Scientist: The target is the C-terminal domain of a TetR family transcriptional regulator from Streptomyces: GTDVTMLAAEGLSATERLRAHFAAQASRTSTTGVEYGCLLMTMASEGPTVGDEVGDVVRRSLAAWVGVLAPVIEEGQRSGEITSQEPASDLAAFLIDAFEGAGLRGKATRDEDAAMRSLGLALNAIKA

The starting design is a 90-residue minibinder: GPNLDFLYIDDDPDYKEIIDEIEDELENLSPESKKKIIRKLMRMLAKYPLKRKQRILVAMIMEILVEALIFGYEPEEIYEKIDEAIEEVQ

Predicted starting complex, target first:
């Protein structure tokens, strides 16, 4: 299966679909101790010194990720489940930041639940 | 798996070893393997004088692997995308 299919899952609310998407991603990284976002953030931090090509990959990949999350967030905003009035793309980036930042911290502190815990806090912050 | 001969730079056995390692990691495509490949590709861009089309292919492969990690592509789809990228740059 793909993590994108969780975003379209029937019978789940917008925030349930968002949580499921990130949970699928987190479950794949826990067995190796390697976080997907840790790698993407490493590429972002090292890209300027390596060449424009890496920066372009990071930019397009983050835009693509935001692009699949934002419609789900917009759905939540229309239903009232997500009460934040911020642009959905900004909220998507916020969720990615919370997940990826905590994923990196969790690797350093051996806390495999850090990414999902911080994602949950971010989701609570934007919900009703 | 995908044939990375296009990325080869003649007369540099250390570089050829990096390509061979990437080909080995492509056989598995675990999350750890994808990360290892991306790090090796970044090292190639940083240390070796790749030609324009080689840099483009490296970037395409990195993007395919990043997307695979974010969206959960199966190995078969990843191989198909890399093969298409190799064809496109030639």

Where do they meet?

Colleague: The target offers a mostly helical surface, with hydrophobic Leu39, Met43, Val54, Trp65 and Val68 alongside charged Arg28, Glu53 and Arg60. The binder rests its second and third helices there. Every structure and effect here is computed, by comparing predicted interfaces, and none is measured. Each candidate makes substitutions in the binder and is judged against the best design so far.

Scientist: Take Tyr15Ala/Glu74Ser, at first-helix and loop positions with no steady target contact. Suppose I say it would impair recognition. True?

Colleague: Not true; predicted recognition stays steady, and the starting design is kept. Neither new residue engages the target. Binder Arg55 gains a hydrogen bond to target Val50's backbone, without evident benefit.

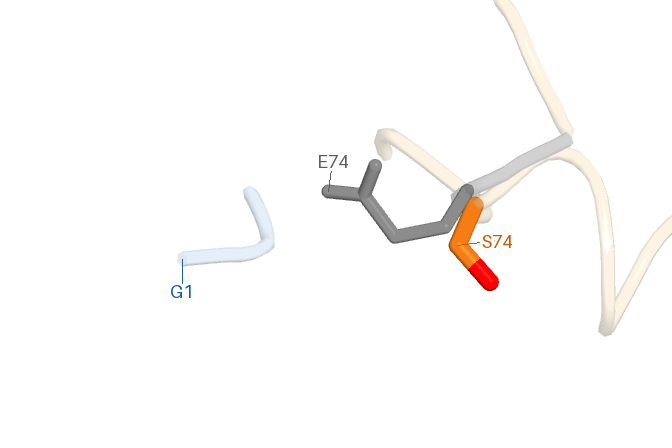
Glu74Ser near target Gly1, with the old side chain gray, the new one orange and the target blue. Here and below, any dashes link polar atoms that lie close in one sampled model; the description keeps to bonds found in a majority of the models.

Scientist: In Lys35Phe/Glu63Met/Val66Phe, the second-helix lysine lies against target Val34 and Leu39. On the third helix, the glutamate touches target Val57 and forms a salt bridge with Arg60, while the valine meets Met43. Should I expect binding to stay intact, or change?

Colleague: Expect a change for the worse. Phe35 keeps the same neighbors, Met63 cannot form the salt bridge, and Phe66 turns to target Leu39 and Ser61. Binder Ile38 also loses target Met43. The missing charge pair and disturbed packing could both contribute.

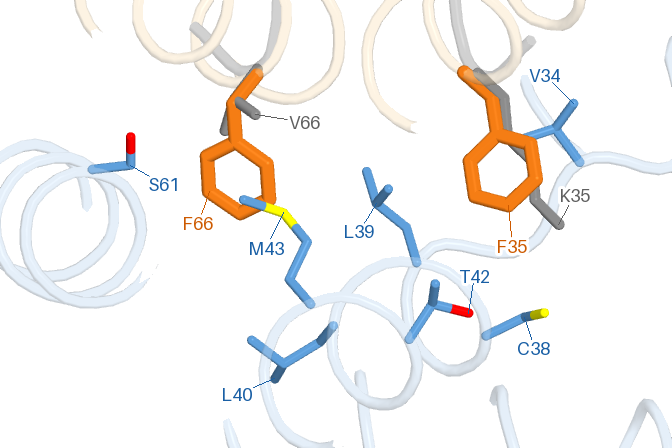
Lys35Phe and Val66Phe among target Val34, Leu39, Met43 and Ser61.

Scientist: Lys35Leu/Arg55Val replaces that lysine and the third-helix arginine paired with target Glu53. Is the binder stickier?

Colleague: No, it is predicted to be less sticky. Leu35 retains only target Leu39, and Val55 touches Glu53 without complementing its charge. Binder Arg52 takes over the salt bridge, apparently without making up the loss.

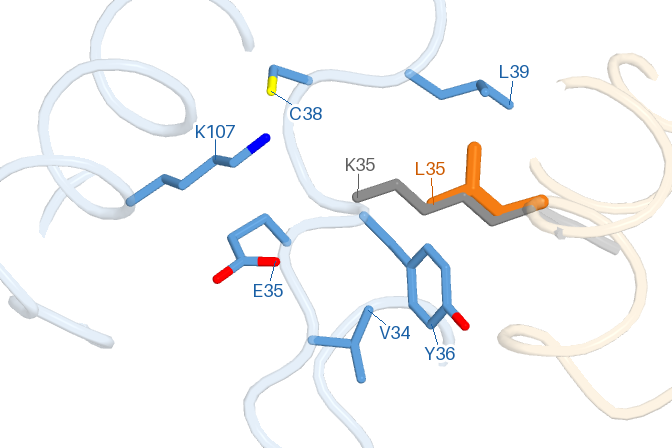
Lys35Leu near target Val34, Tyr36 and Leu39.

Scientist: Glu32Tyr/Arg55His changes the same arginine and a second-helix glutamate that grazes target Thr32. Can you tell me whether it damages the interface?

Colleague: Yes, predicted binding suffers. Tyr32 finds no steady partner, and His55 offers target Glu53 a hydrogen bond in place of the salt bridge. A shorter, mostly neutral histidine may be a poor stand-in, even though binder Ile70 gains contact with target Leu40.

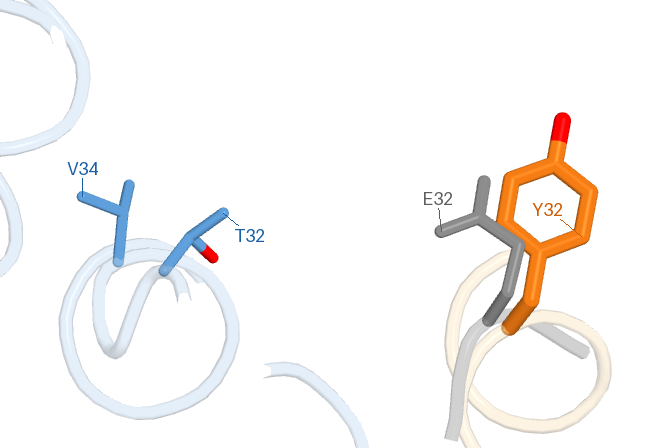
Glu32Tyr beside target Thr32 and Val34.

Scientist: Consider Pro31Asn/Phe71Asn. The second-helix proline brushes target Arg28 and Tyr36. The phenylalanine, ending the third helix, nestles among target Val4, Ala64, Trp65 and Val68, with a backbone hydrogen bond to Asp3. Does this compromise binding?

Colleague: Yes, severely, in the prediction. Asn31 hydrogen-bonds to target Arg28's backbone, but Asn71 only skims the surface. Binder Leu69 loses its hydrogen bond to Arg28, and binder Met42 loses target Val54. A small polar amide probably cannot fill the ring's hydrophobic pocket.

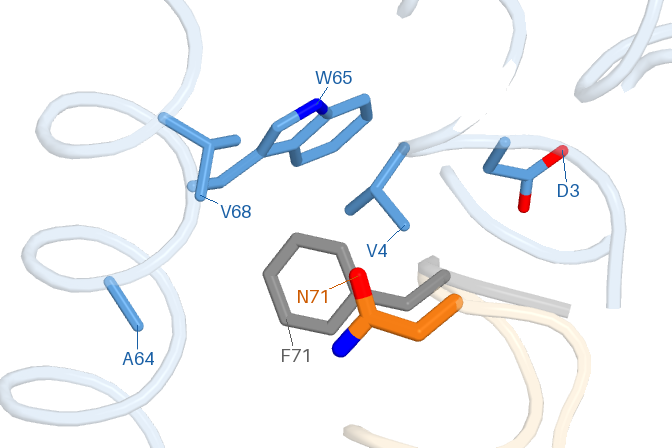
Phe71Asn with target Asp3, Val4, Ala64, Trp65 and Val68.

Scientist: In Leu45Phe/Ile70Leu, the second-helix leucine grazes target Val50 and Val54, and the third-helix isoleucine rests on Trp65. My claim is that recognition would be impaired. True?

Colleague: Not true; modelled recognition holds steady, so the starting design stays. Phe45 meets target Glu53 and Val54, while Leu70 keeps Trp65 and adds Tyr36. Packing grows elsewhere too, though binder Phe71 loses target Ala64. Leucine preserves size and hydrophobicity, which may explain the tolerance.

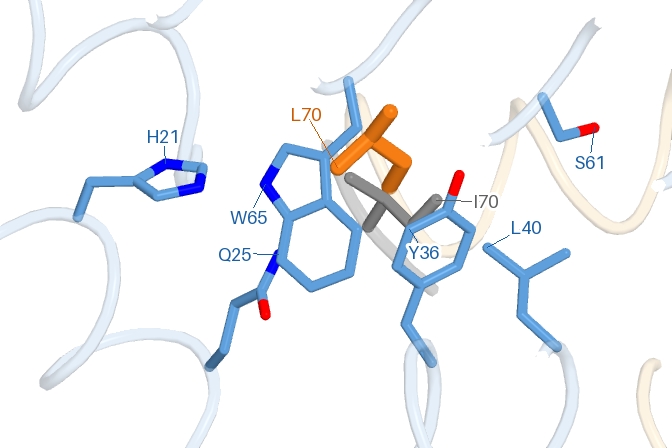
Ile70Leu near target Tyr36, Leu40 and Trp65.

Scientist: Pro31Ser/Lys35Phe/Ala59His changes the proline near target Arg28, the lysine on Val34 and Leu39, and a third-helix alanine just reaching Glu53 and Val57. Should I expect intact binding, or a change?

Colleague: A predicted change for the worse. Ser31 meets target Thr32, Phe35 keeps the lysine's partners, and His59 lies against Glu53, Val54 and Val57. These contacts do not explain the decline.

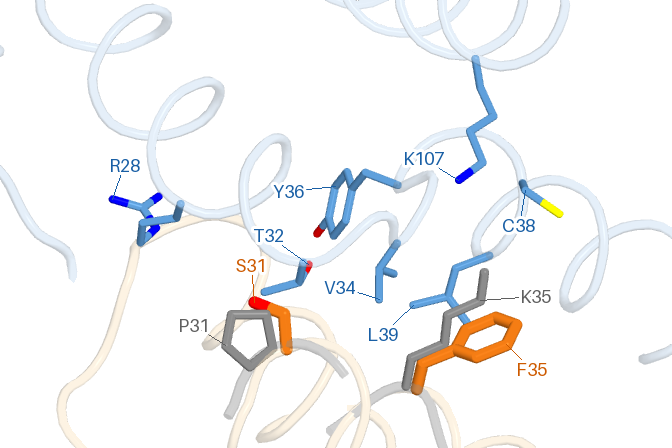
Lys35Phe and Pro31Ser near target Arg28, Thr32, Val34 and Leu39.

Scientist: With Ala46Gly/Glu67Phe, the second-helix alanine sits on target Val50, while the third-helix glutamate has no steady partner. Does this make the binder stickier?

Colleague: Yes, it is predicted to be stickier and becomes the best design so far, so both substitutions carry forward. Gly46 hardly reaches target Val50, whose backbone now accepts a hydrogen bond from binder Arg55. Phe67 covers target Ser61 and Ala64, whose small side chains leave room for a ring. That added packing plausibly helps, though neither substitution is tested alone.

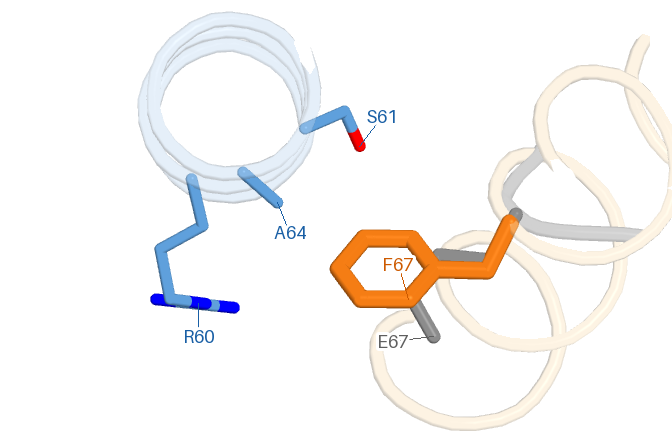
Glu67Phe beside target Arg60, Ser61 and Ala64.

Scientist: Asp5Ser/Ser30Asn alters loop residues without steady target contacts. Could you say whether it damages the interface?

Colleague: No, predicted binding holds, and the best design so far is unchanged. Both replacements stay clear of the target, which probably explains the indifference.

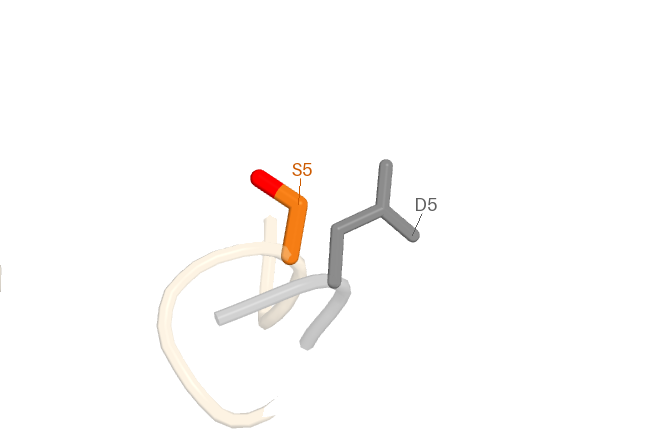
Asp5Ser, with no target residue close enough to be drawn.

Scientist: Arg55Gln/Met62Leu changes the arginine holding target Glu53 and Val50, plus a third-helix methionine on Val54. Does it compromise binding relative to the best design so far?

Colleague: Yes, the predicted loss is large. Gln55 scarcely reaches target Glu53, Leu62 shifts to Val57, and binder Leu69 loses target Tyr36. Binder Arg52 again pairs with Glu53 without a rescue. Arginine's reach and charge at 55 seem important, although the altered packing may share the blame.

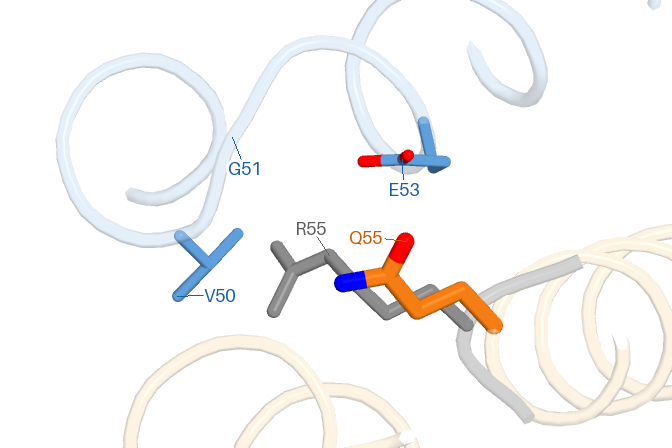
Arg55Gln near target Val50, Gly51 and Glu53.

Scientist: In Arg39Trp/Ile70Val, the second-helix arginine sits near the like charge of target Lys107, and the isoleucine now touches Tyr36 and Trp65. I propose that recognition would be impaired. True?

Colleague: True, according to the prediction. Trp39 removes the repulsion and meets target Thr42. Val70 keeps both aromatic partners and makes a backbone hydrogen bond to Arg28. Binder Leu69 does lose target Tyr36, but the contacts give no clear explanation.

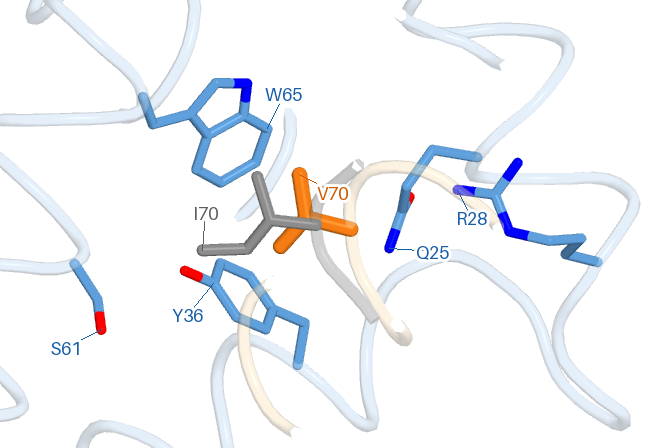
Ile70Val with target Arg28, Tyr36 and Trp65.

Scientist: Glu32Ser/Val66Phe replaces a glutamate that now lacks a steady partner and the valine on target Met43. Would you expect that to leave binding intact?

Colleague: I expect it to weaken. Ser32 brushes target Val34, and Phe66 spreads across Leu39, Leu40, Met43 and Ser61, while binder Lys35 loses target Leu39. Both Phe66 candidates cost a neighboring contact, suggesting that the ring crowds this spot.

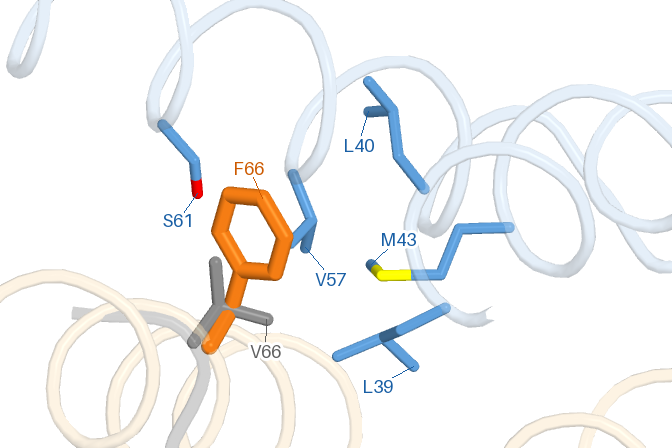
Val66Phe among target Leu39, Leu40, Met43 and Ser61.

Scientist: Val66Tyr/Gly72Leu changes that valine and a loop glycine skimming target Thr2, Asp3 and Arg28. Is this binder stickier?

Colleague: No, it is predicted to be far less sticky. Tyr66 leaves target Met43 for Leu40 and Ser61, Leu72 only grazes Val4 and Thr5, and binder Phe71 loses target Trp65. Bulk at 66 may again disturb the fit, and replacing glycine could strain the turn after the helix.

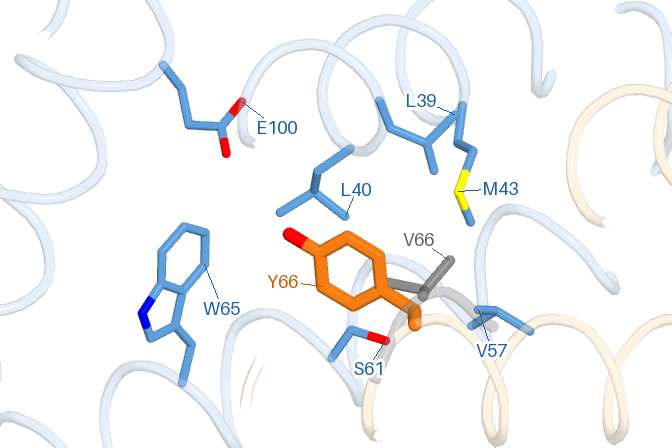
Val66Tyr near target Leu40, Met43, Ser61 and Trp65.

Scientist: Glu32Thr/Met42Ala/Phe71His changes the unpartnered glutamate, a second-helix methionine on target Met43 and Val54, and the ring in the Trp65 pocket. Can you tell me whether the interface is damaged?

Colleague: Yes, predicted binding suffers greatly. No reliable bound arrangement emerges, so new contacts are unknown. Shortening the methionine and making the ring more polar probably weaken separate hydrophobic footholds at once.

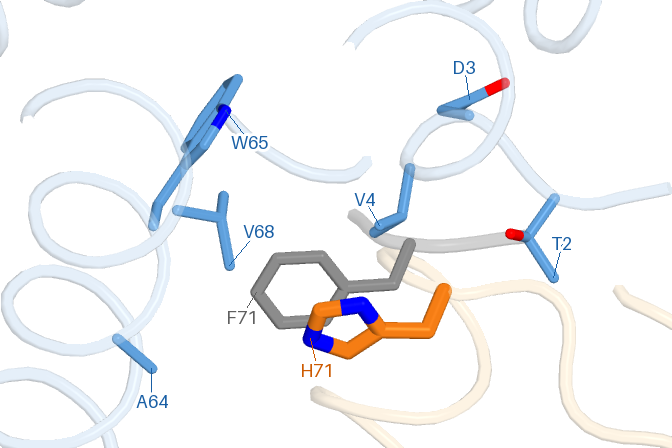
Phe71His with target Val4, Ala64, Trp65 and Val68.

Scientist: Arg39Lys/Arg55Met/Glu63Asn changes the arginine near target Lys107 and the salt-bridge partners of target Glu53 and Arg60. Does it compromise binding?

Colleague: Yes, heavily, in the prediction, and the binder cannot be placed with confidence. Lysine keeps the positive charge at 39, but neutral methionine and asparagine cannot form salt bridges. Losing those pairings is the likely cause.

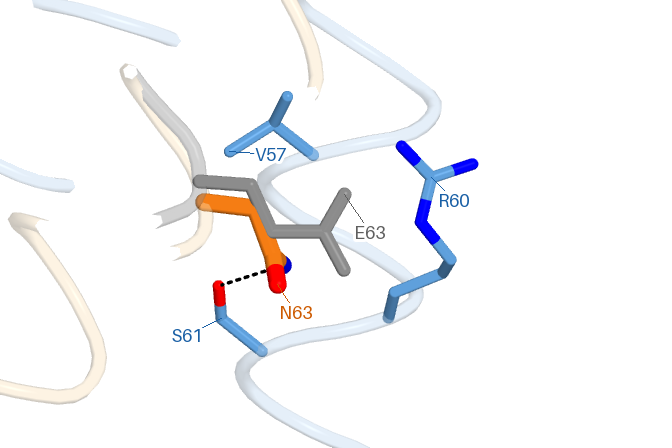
Glu63Asn beside target Val57, Arg60 and Ser61.

Scientist: In Ile38Trp/Ile70Glu, the second-helix isoleucine lies on target Leu39 and Met43, and the other on Tyr36 and Trp65. Suppose I say recognition would be impaired. True?

Colleague: True; predicted recognition is much poorer, with no trustworthy complex to inspect. Tryptophan may be too large at 38, and glutamate would put a charge against aromatic surfaces. Either could be responsible.

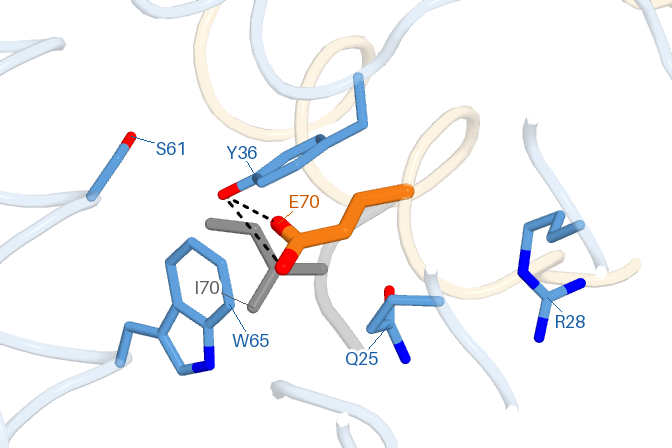
Ile70Glu near target Arg28, Tyr36 and Trp65.

Scientist: Take Lys34Met/Lys35His/Glu77Lys. Binder Lys35 touches target Leu39, while its neighbor Lys34 and fourth-helix Glu77 have no steady partners. Should I expect binding to stay intact, or change?

Colleague: Expect a change for the better; this becomes the best design so far. His35 keeps target Leu39, lies against Tyr36 and hydrogen-bonds to its backbone, which phenylalanine and leucine side chains cannot do. That is the likeliest benefit, though Met34 and Lys77, still out of contact, could act indirectly.

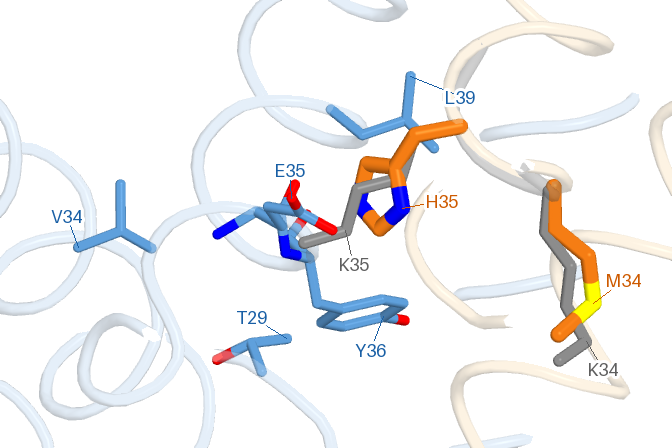
Lys35His and Lys34Met near target Val34, Tyr36 and Leu39.

Scientist: Which design is best overall?

Colleague: The one combining Lys34Met/Lys35His/Ala46Gly/Glu67Phe/Glu77Lys. Its interface is confidently modelled, and its predicted binding is far better than the starting design's: GPNLDFLYIDDDPDYKEIIDEIEDELENLSPESMHKIIRKLMRMLGKYPLKRKQRILVAMIMEILVFALIFGYEPEKIYEKIDEAIEEVQ

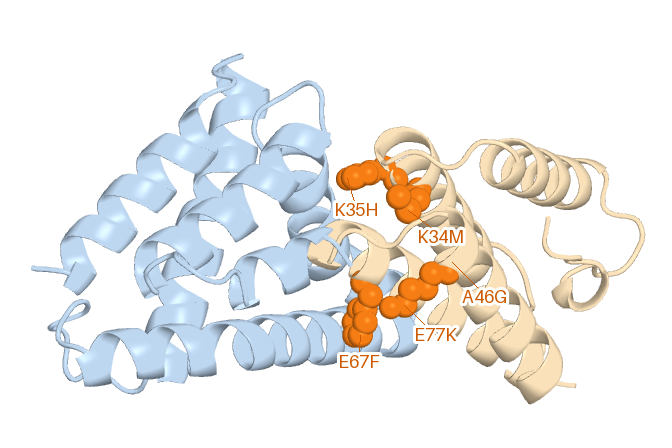
The whole final complex, with the target pale blue, the binder pale orange and side chains that differ from the start as orange spheres.

Scientist: So what does this target want from a binder?

Colleague: The predictions favor a hydrophobic center with matched charges beside it, though every inference rests on grouped substitutions. Binder Phe71 fills the pocket at target Val4, Trp65 and Val68, and Phe67 covers target Ser61 and Ala64. Binder Ile38, Met42, Met62 and a compact Val66 cover the target's Leu39, Met43 and Val54 patch. Position 70 suits isoleucine or leucine against target Trp65, and the binder backbone at 69 to 71 hydrogen-bonds to target Arg28 and Asp3.

For polar contacts, they favor binder Arg55 opposite target Glu53, binder Glu63 opposite target Arg60, and a hydrogen-bonding histidine at 35 beside target Tyr36. They argue against aromatic bulk at 66, polar replacements at 70 or 71, purely hydrophobic residues at 35, and giving up either salt bridge.